# A nanobody against a helical face of a LysR regulator

A tyrosine on a helix, with a leucine, two glutamines and a glutamate close by, was the most distinctive residue of this site. The target was a LysR family transcriptional regulator from Pseudomonadota, possibly a single domain of it, and the binder was a 121-residue nanobody. Nothing was tested at the bench: all structures and changes in binding were computed.

Target sequence: MPASRIPSLNWLRVFEAAAQTESFARAAERLNMSAAAVSQQIKALESHLGRELFTREAKRVVLTEVGRSFLPAVQQSLYSVETTAAALFGTR

Starting nanobody: QVQLQESGGGLVQAGGSLRLSCAASRSVINFLLDNWYRQPPGMQRELVATIDIAGKINYADSVKGRFTISRDRARNTVYLQMNSLKPEDTGVYYCNAIRYDFVTGEEYDYWGQGTQVTVSS

Modelled complex:
Amino acid sequence: MPASRIPSLNWLRVFEAAAQTESFARAAERLNMSAAAVSQQIKALESHLGRELFTREAKRVVLTEVGRSFLPAVQQSLYSVETTAAALFGTR
Amino acid sequence: QVQLQESGGGLVQAGGSLRLSCAASRSVINFLLDNWYRQPPGMQRELVATIDIAGKINYADSVKGRFTISRDRARNTVYLQMNSLKPEDTGVYYCNAIRYDFVTGEEYDYWGQGTQVTVSS
Repeated sequence: MPASRIPSLNWLRVFEAAAQTESFARAAERLNMSAAAVSQQIKALESHLGRELFTREAKRVVLTEVGRSFLPAVQQSLYSVETTAAALFGTR
Repeated sequence: QVQLQESGGGLVQAGGSLRLSCAASRSVINFLLDNWYRQPPGMQRELVATIDIAGKINYADSVKGRFTISRDRARNTVYLQMNSLKPEDTGVYYCNAIRYDFVTGEEYDYWGQGTQVTVSS
């Protein structure tokens, strides 16, 4: 088996926000990032995975079928890390 | 603003089946947790079934083996298939969903208005 293919956690956070808003600009606003940075990090994630996660439809960004299938795993992982850290380190 | 709307309730004879649906009115991509509750006449609301974001399912003992929760992510809809219905299953059924905002870390709790299920003997 090749080495781990786990992407950067920051890329996954950006992916989730972009999926939720269906807009790189809106994701950027929520994350306090530039729209260019969001686009670049999504492209980096897609390059890392070897598949596109978004496409443009009717002037909005939408998940590909692969992106839709990947999103629940991303959300579960982010939630697990965030809530476990809060429980263990009192960051709530 | 997310709104949940139940459908599929009604009157059915004991031994019959019903399928409840809970559709979200606005796009929220994947709830952390989707629940079905019921409130029997003159009783407190009780949890019936739950499905989390990972697909882990739990049922109340009183419905286990008869009820099945499922989810269609593309339609933003959660279902409760109710088989072998009994008069004690009579009540108002509510869907409930928990959204987690991955940017702020805040949780939001949404409830439907309820749908009546009546099981006659």

Numbering runs sequentially along each chain and follows no antibody scheme. Substitutions always refer to the nanobody, and its binding loops are called CDR1, CDR2 and CDR3. Each step was made on the baseline, the best design up to that point.

## The contacts along the tyrosine's helix

Step 1 changed L to G at position 32, Y to W at position 100 and F to L at position 102. All three old residues packed on the target's Y79. Y100 also hydrogen-bonded to the target's E82, and F102 reached its E16, Q75 and L78. The variant was predicted to bind far more weakly and had no reliable placement. Disturbing so much of the packing around Y79 probably contributed.

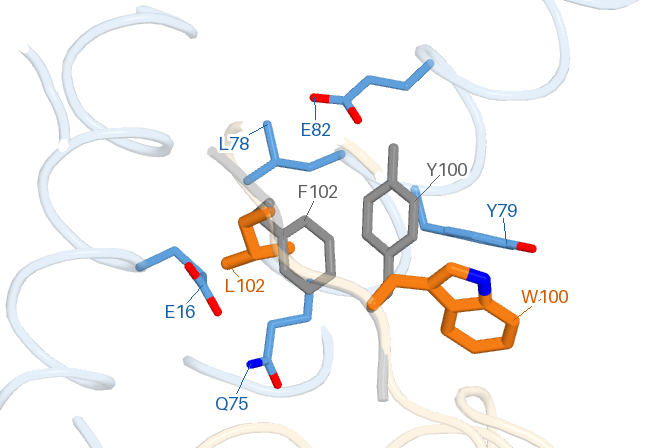
F102L and Y100W laid onto the baseline pose near target Y79 and E82, with old side chains gray, new ones orange and target residues blue. Here and below, any dashes link polar atoms that lie close in one sampled model; the text follows the consensus of the predictions, so the two can differ.

Step 2 substituted N to T at position 30 and Y to R at position 100. The asparagine had hydrogen-bonded to the target's Q75, while the tyrosine met Y79 and E82. The design ranked far worse, with its position on the target uncertain. Arginine could in principle pair with glutamate, but charge alone may not replace a fitted ring.

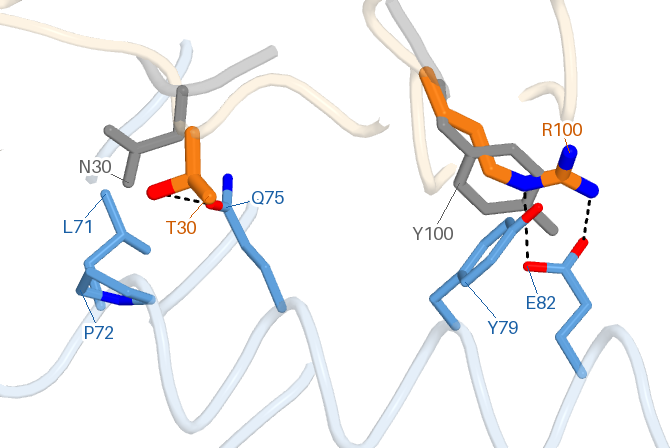
Y100R and N30T near target Q75, Y79 and E82.

Step 3 combined N to D at position 30, I to Q at position 53 and D to G at position 101. The old residues bonded to the target's Q75, packed on Q75 and Q76, and formed a salt bridge with R30, respectively. The substitutions were predicted to destabilize the complex greatly, and no dependable arrangement emerged. Aspartate lacks asparagine's hydrogen-bond donor and glycine cannot form a salt bridge, so either loss may have mattered.

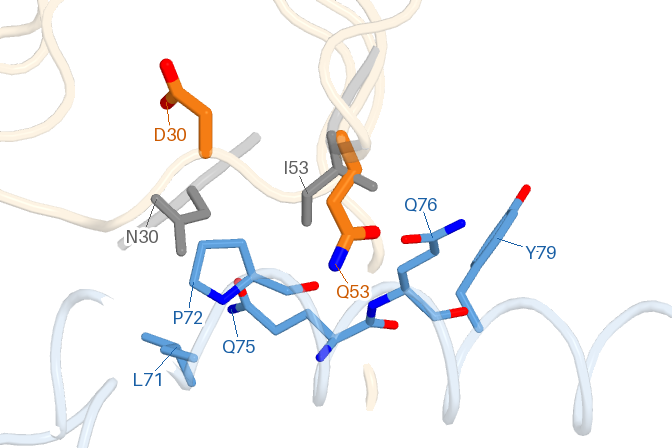
I53Q and N30D overlaid on the baseline pose beside target P72, Q75 and Q76.

Step 4 made D to N at position 52, Y to H at position 100 and E to D at position 107. D52 had no steady contact, Y100 met the target's Y79 and E82, and E107 hydrogen-bonded to Y79. This design was superior by the score and became the baseline. H100 still packed on Y79 and bonded to E82, as suits a small polar ring, but neither N52 nor D107 held a steady contact. The contacts did not explain the gain.

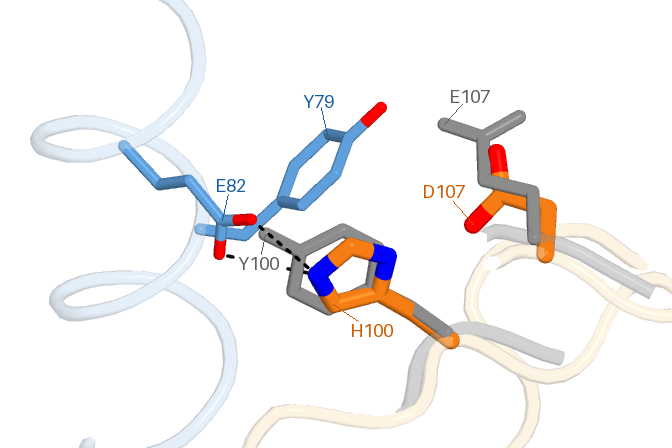
Y100H and E107D beside target Y79 and E82.

## The flanks of the site

In step 5, the substitutions were I to T at position 29 and V to A at position 103. I29 packed on the target's L71 and bonded through its backbone to Q20 and Q75, while V103 rested on the target's R30. Predicted binding was much weaker, and the nanobody could not be placed with confidence. Both substitutions removed nonpolar surface, a possible cause.

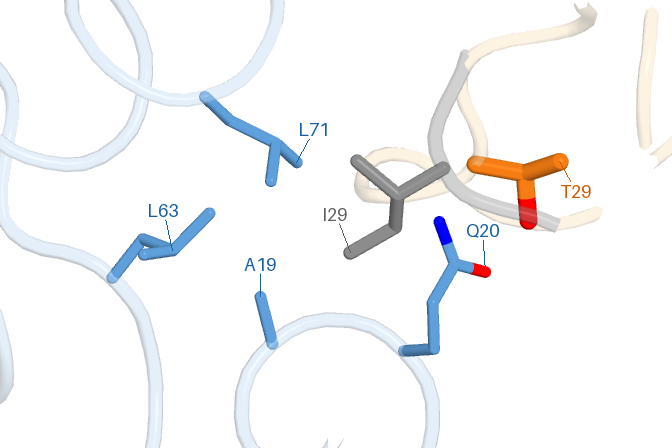
I29T near target A19, Q20 and L71.

Step 6 stayed within CDR3: D to Y at position 101, V to N at position 103 and G to D at position 105. D101 and V103 both engaged the target's R30, and G105 grazed E82. The variant was greatly inferior by the score, with no trustworthy binding geometry. Removing an acid from beside an arginine and adding one near a glutamate were both plausible liabilities.

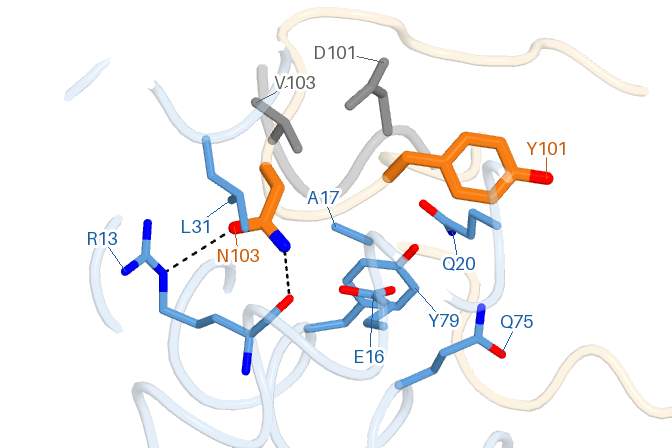
V103N and D101Y with target R13, E16, Q20 and L31.

Step 7 introduced L to M at position 32, which packed on the target's Y79, and G to S at position 105, which only brushed E82. The pair was predicted to bind more tightly, and both were carried forward. M32 kept the packing on Y79, while S105 gained a hydrogen bond to E82. A small hydroxyl suits a carboxylate and flexible methionine fits well against rings, though their contributions were not separated.

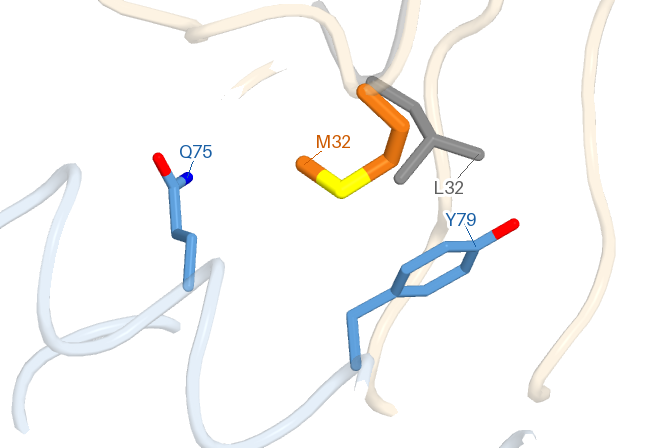
L32M beside target Q75 and Y79.

Step 8 changed I to H at positions 29 and 53, H to L at position 100 and S to R at position 105. In this baseline, I29 packed on the target's Q20 and I53 on P72 and Q76. H100 lay on Y79 and, like S105, bonded to E82. The result ranked much worse and lacked a credible docked structure. Leucine could not keep the bond to E82, but any of the four substitutions might have been responsible.

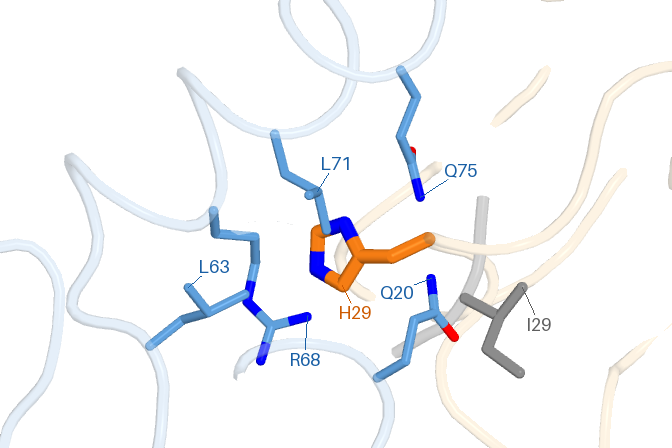
I29H superimposed on the baseline pose near target Q20, L71 and Q75.

## CDR3 and its neighboring loops

Step 9 tried F to W at position 102 and V to W at position 103. F102 sat among the target's E16, Q75, L78 and Y79, with V103 against R30. A large destabilization of the complex was predicted, and the binding mode was unresolved. Two adjacent tryptophans may have been too bulky for this space.

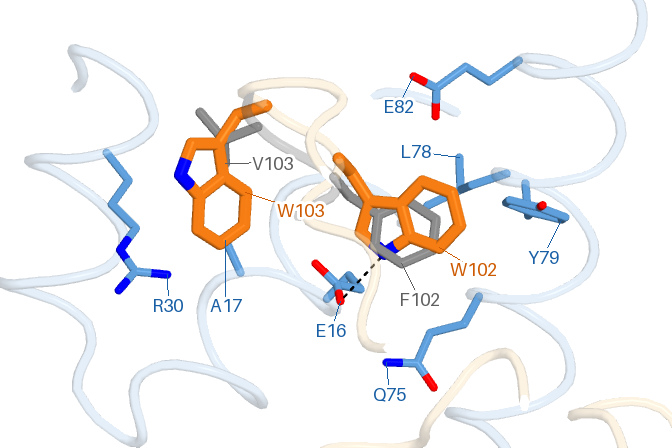
F102W and V103W among target E16, R30, L78 and Y79.

Step 10 brought N to R at position 30, V to P at position 103 and D to Y at position 107. N30 bonded to the target's Q75, V103 packed on the target's R30, and D107 scarcely reached Y79. The design was predicted to bind far more weakly and found no convincing placement. Proline may have distorted the loop, or arginine may have been too long to replace asparagine.

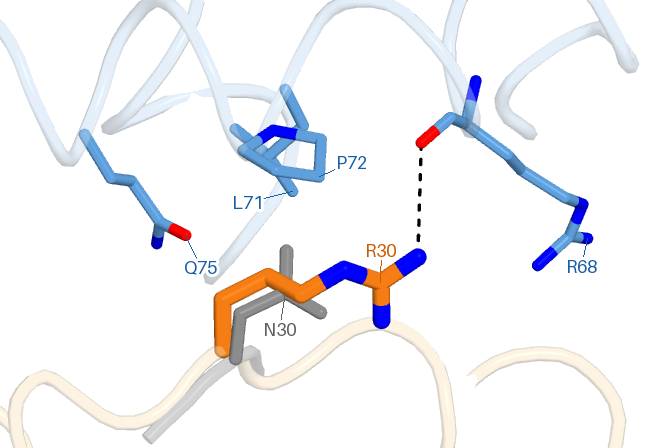
N30R near target L71, P72 and Q75.

Step 11 paired I to S at position 53 with H to M at position 100. The isoleucine covered the target's P72 and Q76, and the histidine engaged Y79 and E82. By the score this variant was far inferior, and its orientation was uncertain. Serine offered little packing surface and methionine no side-chain donor for E82, so both contacts probably suffered.

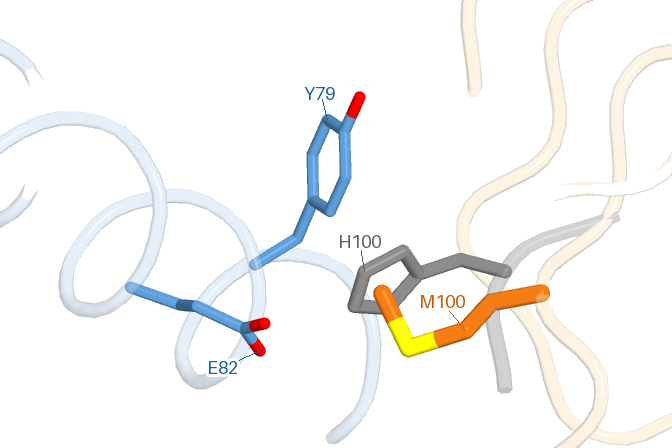
H100M laid onto the baseline pose beside target Y79 and E82.

Step 12 made N to H at position 30, V to M at position 103, S to A at position 105 and D to V at position 107. In that order, the old residues bonded to the target's Q75, packed on R30, bonded to E82 and grazed Y79. The design ranked far worse, without a reliable model of the complex. Alanine removed the hydroxyl that met E82, one of several possible causes.

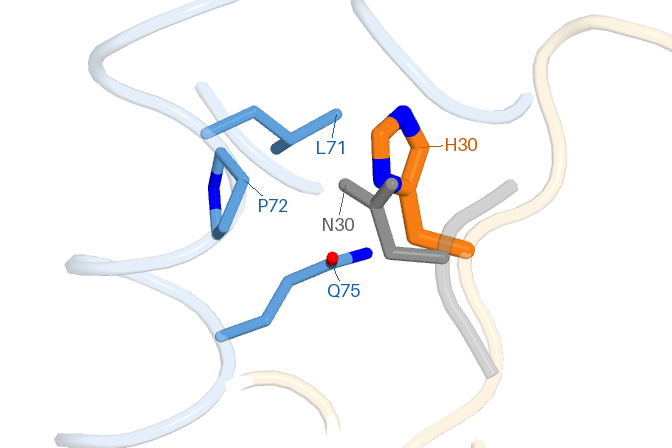
N30H near target L71, P72 and Q75.

Step 13 substituted H to R at position 100, F to R at position 102 and D to V at position 107. Both rings packed on the target's Y79, which D107 hardly touched. H100 also bonded to E82, and F102 reached E16, Q75 and L78. Binding was predicted to be much weaker, and no clear placement was found. Despite the nearby glutamates, arginines probably made poor replacements for rings around L78 and Y79.

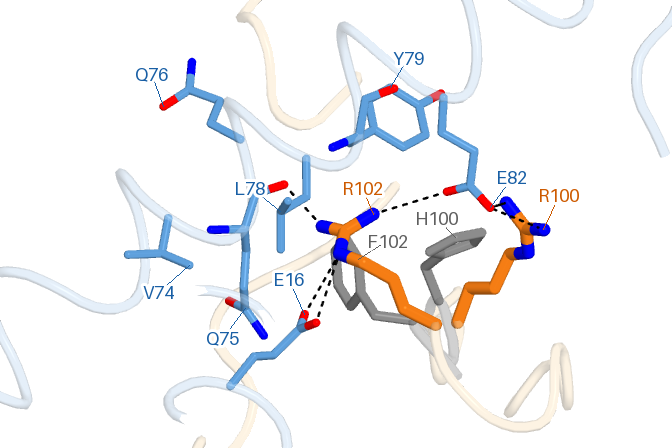
F102R and H100R among target E16, L78, Y79 and E82.

## CDR2 and the surrounding contacts

Step 14 combined D to E at position 34, I to V at position 53, K to N at position 56 and D to E at position 107. D34 and K56 had no steady contacts, I53 packed on the target's P72 and Q76, and D107 skimmed Y79. The set was predicted to stabilize the complex and became the baseline.

V53 added the target's Q75 to its contacts, and the longer E107 both bonded to and packed on Y79. E34 and N56 still made no steady contact. Elsewhere, N52 gained a hydrogen bond to Q76 and H100 packed on E82, while the nanobody's N30 and framework R73 stopped packing on Q75 and P72, respectively. The gain may have reflected a closer overall fit along the helix.

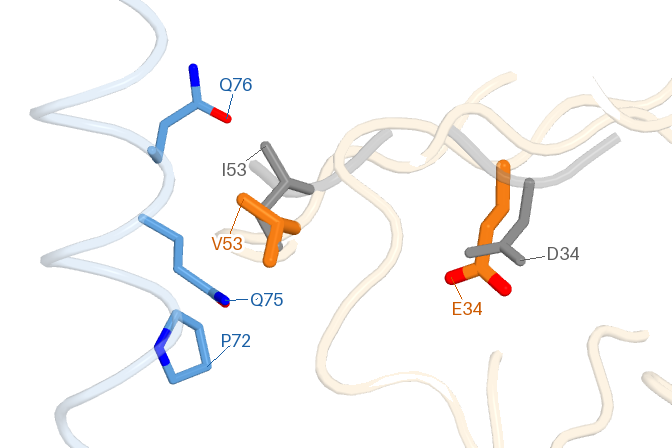
I53V and D34E with target P72, Q75 and Q76.

Step 15 changed I to F at position 29, N to D at position 30, V to T at position 53 and H to F at position 100. The old residues bonded to the target's Q20 and Q75 (I29, through its backbone), bonded to Q75 (N30), packed on P72, Q75 and Q76 (V53), and engaged Y79 and E82 (H100). The variant ranked far worse.

F29 packed on the target's L71 but lost the Q20 bond, D30 left Q75 for Q20, and T53 kept only Q76. F100 retained its packing without the bond to E82, and E107 stopped packing on Y79. The lost hydrogen bonds likely outweighed the added nonpolar contact.

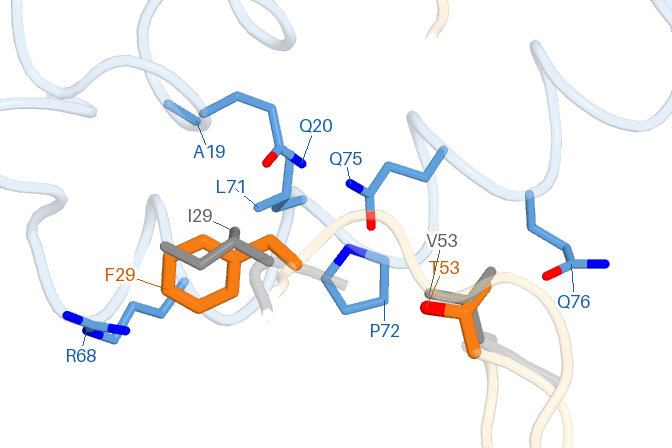
I29F and V53T near target Q20, L71, P72 and Q76.

Step 16 introduced A to L at position 54, I to F at position 98 and F to V at position 102. A54 packed on the target's Q76, I98 barely met Y79, and F102 spanned E16, Q75, L78 and Y79. The design was markedly inferior by the score.

L54 added the target's P72, F98 packed on Y79, and CDR1 gained some packing. However, V102 touched R13, E16 and L78 without reaching Q75 or Y79. N52 also lost its bond to Q76, and E107 its packing on Y79. Added contacts apparently could not compensate for these losses.

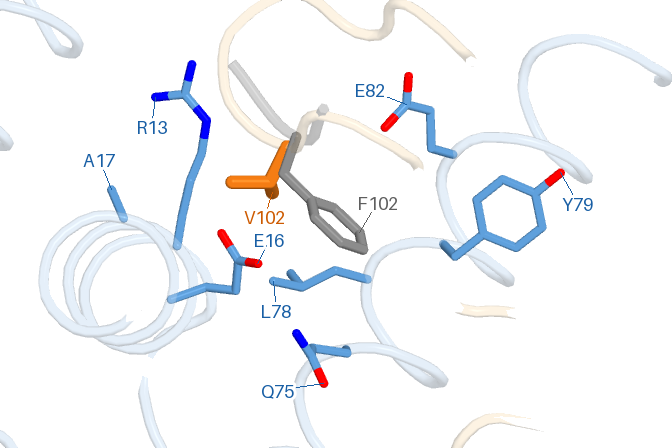
F102V among target R13, E16, L78 and Y79.

Step 17 made N to Y at position 30, V to N at position 53, S to D at position 105 and E to R at position 107. N30 had bonded to the target's Q75, S105 to E82 and E107 to Y79, while V53 covered P72, Q75 and Q76. The variant was predicted to bind far more weakly.

Y30 packed on the target's Q20 instead, and N53 bonded to Q75 but packed only on P72. I29 gained packing on L71, whereas R107 held no steady contact. D105 placed a negative charge beside E82, probably turning an attraction into a repulsion.

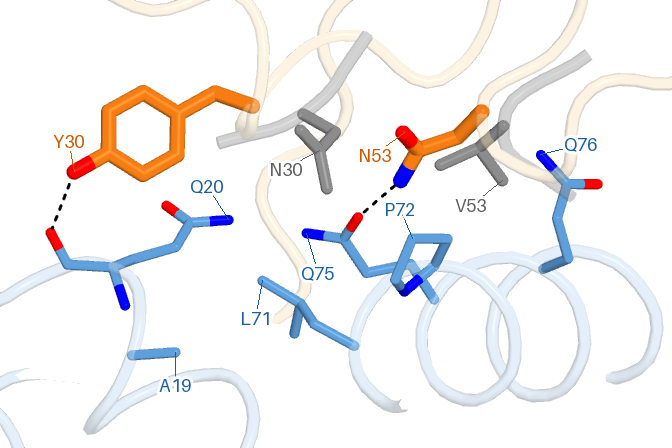
V53N and N30Y near target Q20, P72, Q75 and Q76.

## The interface as a whole

The best design was the one from step 14, which ranked far better than the start and had a confidently predicted interface. It carried M32, E34, N52, V53, N56, H100 and S105, with position 107 restored to glutamate.

Final nanobody: QVQLQESGGGLVQAGGSLRLSCAASRSVINFMLENWYRQPPGMQRELVATINVAGNINYADSVKGRFTISRDRARNTVYLQMNSLKPEDTGVYYCNAIRHDFVTSEEYDYWGQGTQVTVSS

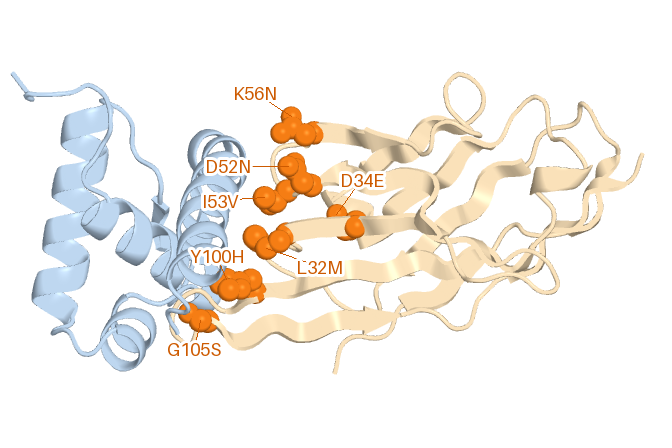
The final complex, with the target pale blue, the nanobody pale orange and side chains that differ from the start as orange spheres.

No substitution was tested alone, so the preferences at individual positions remained inferences. The predictions favored surrounding the target's Y79 with phenylalanine at position 102, methionine at 32, histidine at 100 and a glutamate long enough to reach it from 107. For the target's E82, they favored compact hydrogen-bond donors, H100 and S105.

Along the target's P72, Q75 and Q76, the preferred arrangement was a branched nonpolar side chain at 53, with asparagines at 30 and 52 bonding to the glutamines. On the flanks, the nanobody's I29 bonded through its backbone to Q20 and Q75, while D101 and V103 supplied a salt bridge and packing for the target's R30.

The predictions disfavored designs with polar residues at 53, a charge at 105 or no acid at 101. Every design that replaced the nanobody's I29, N30, F102 or V103 also ranked far worse, which argued for keeping those residues and refining the fit around them with modest substitutions.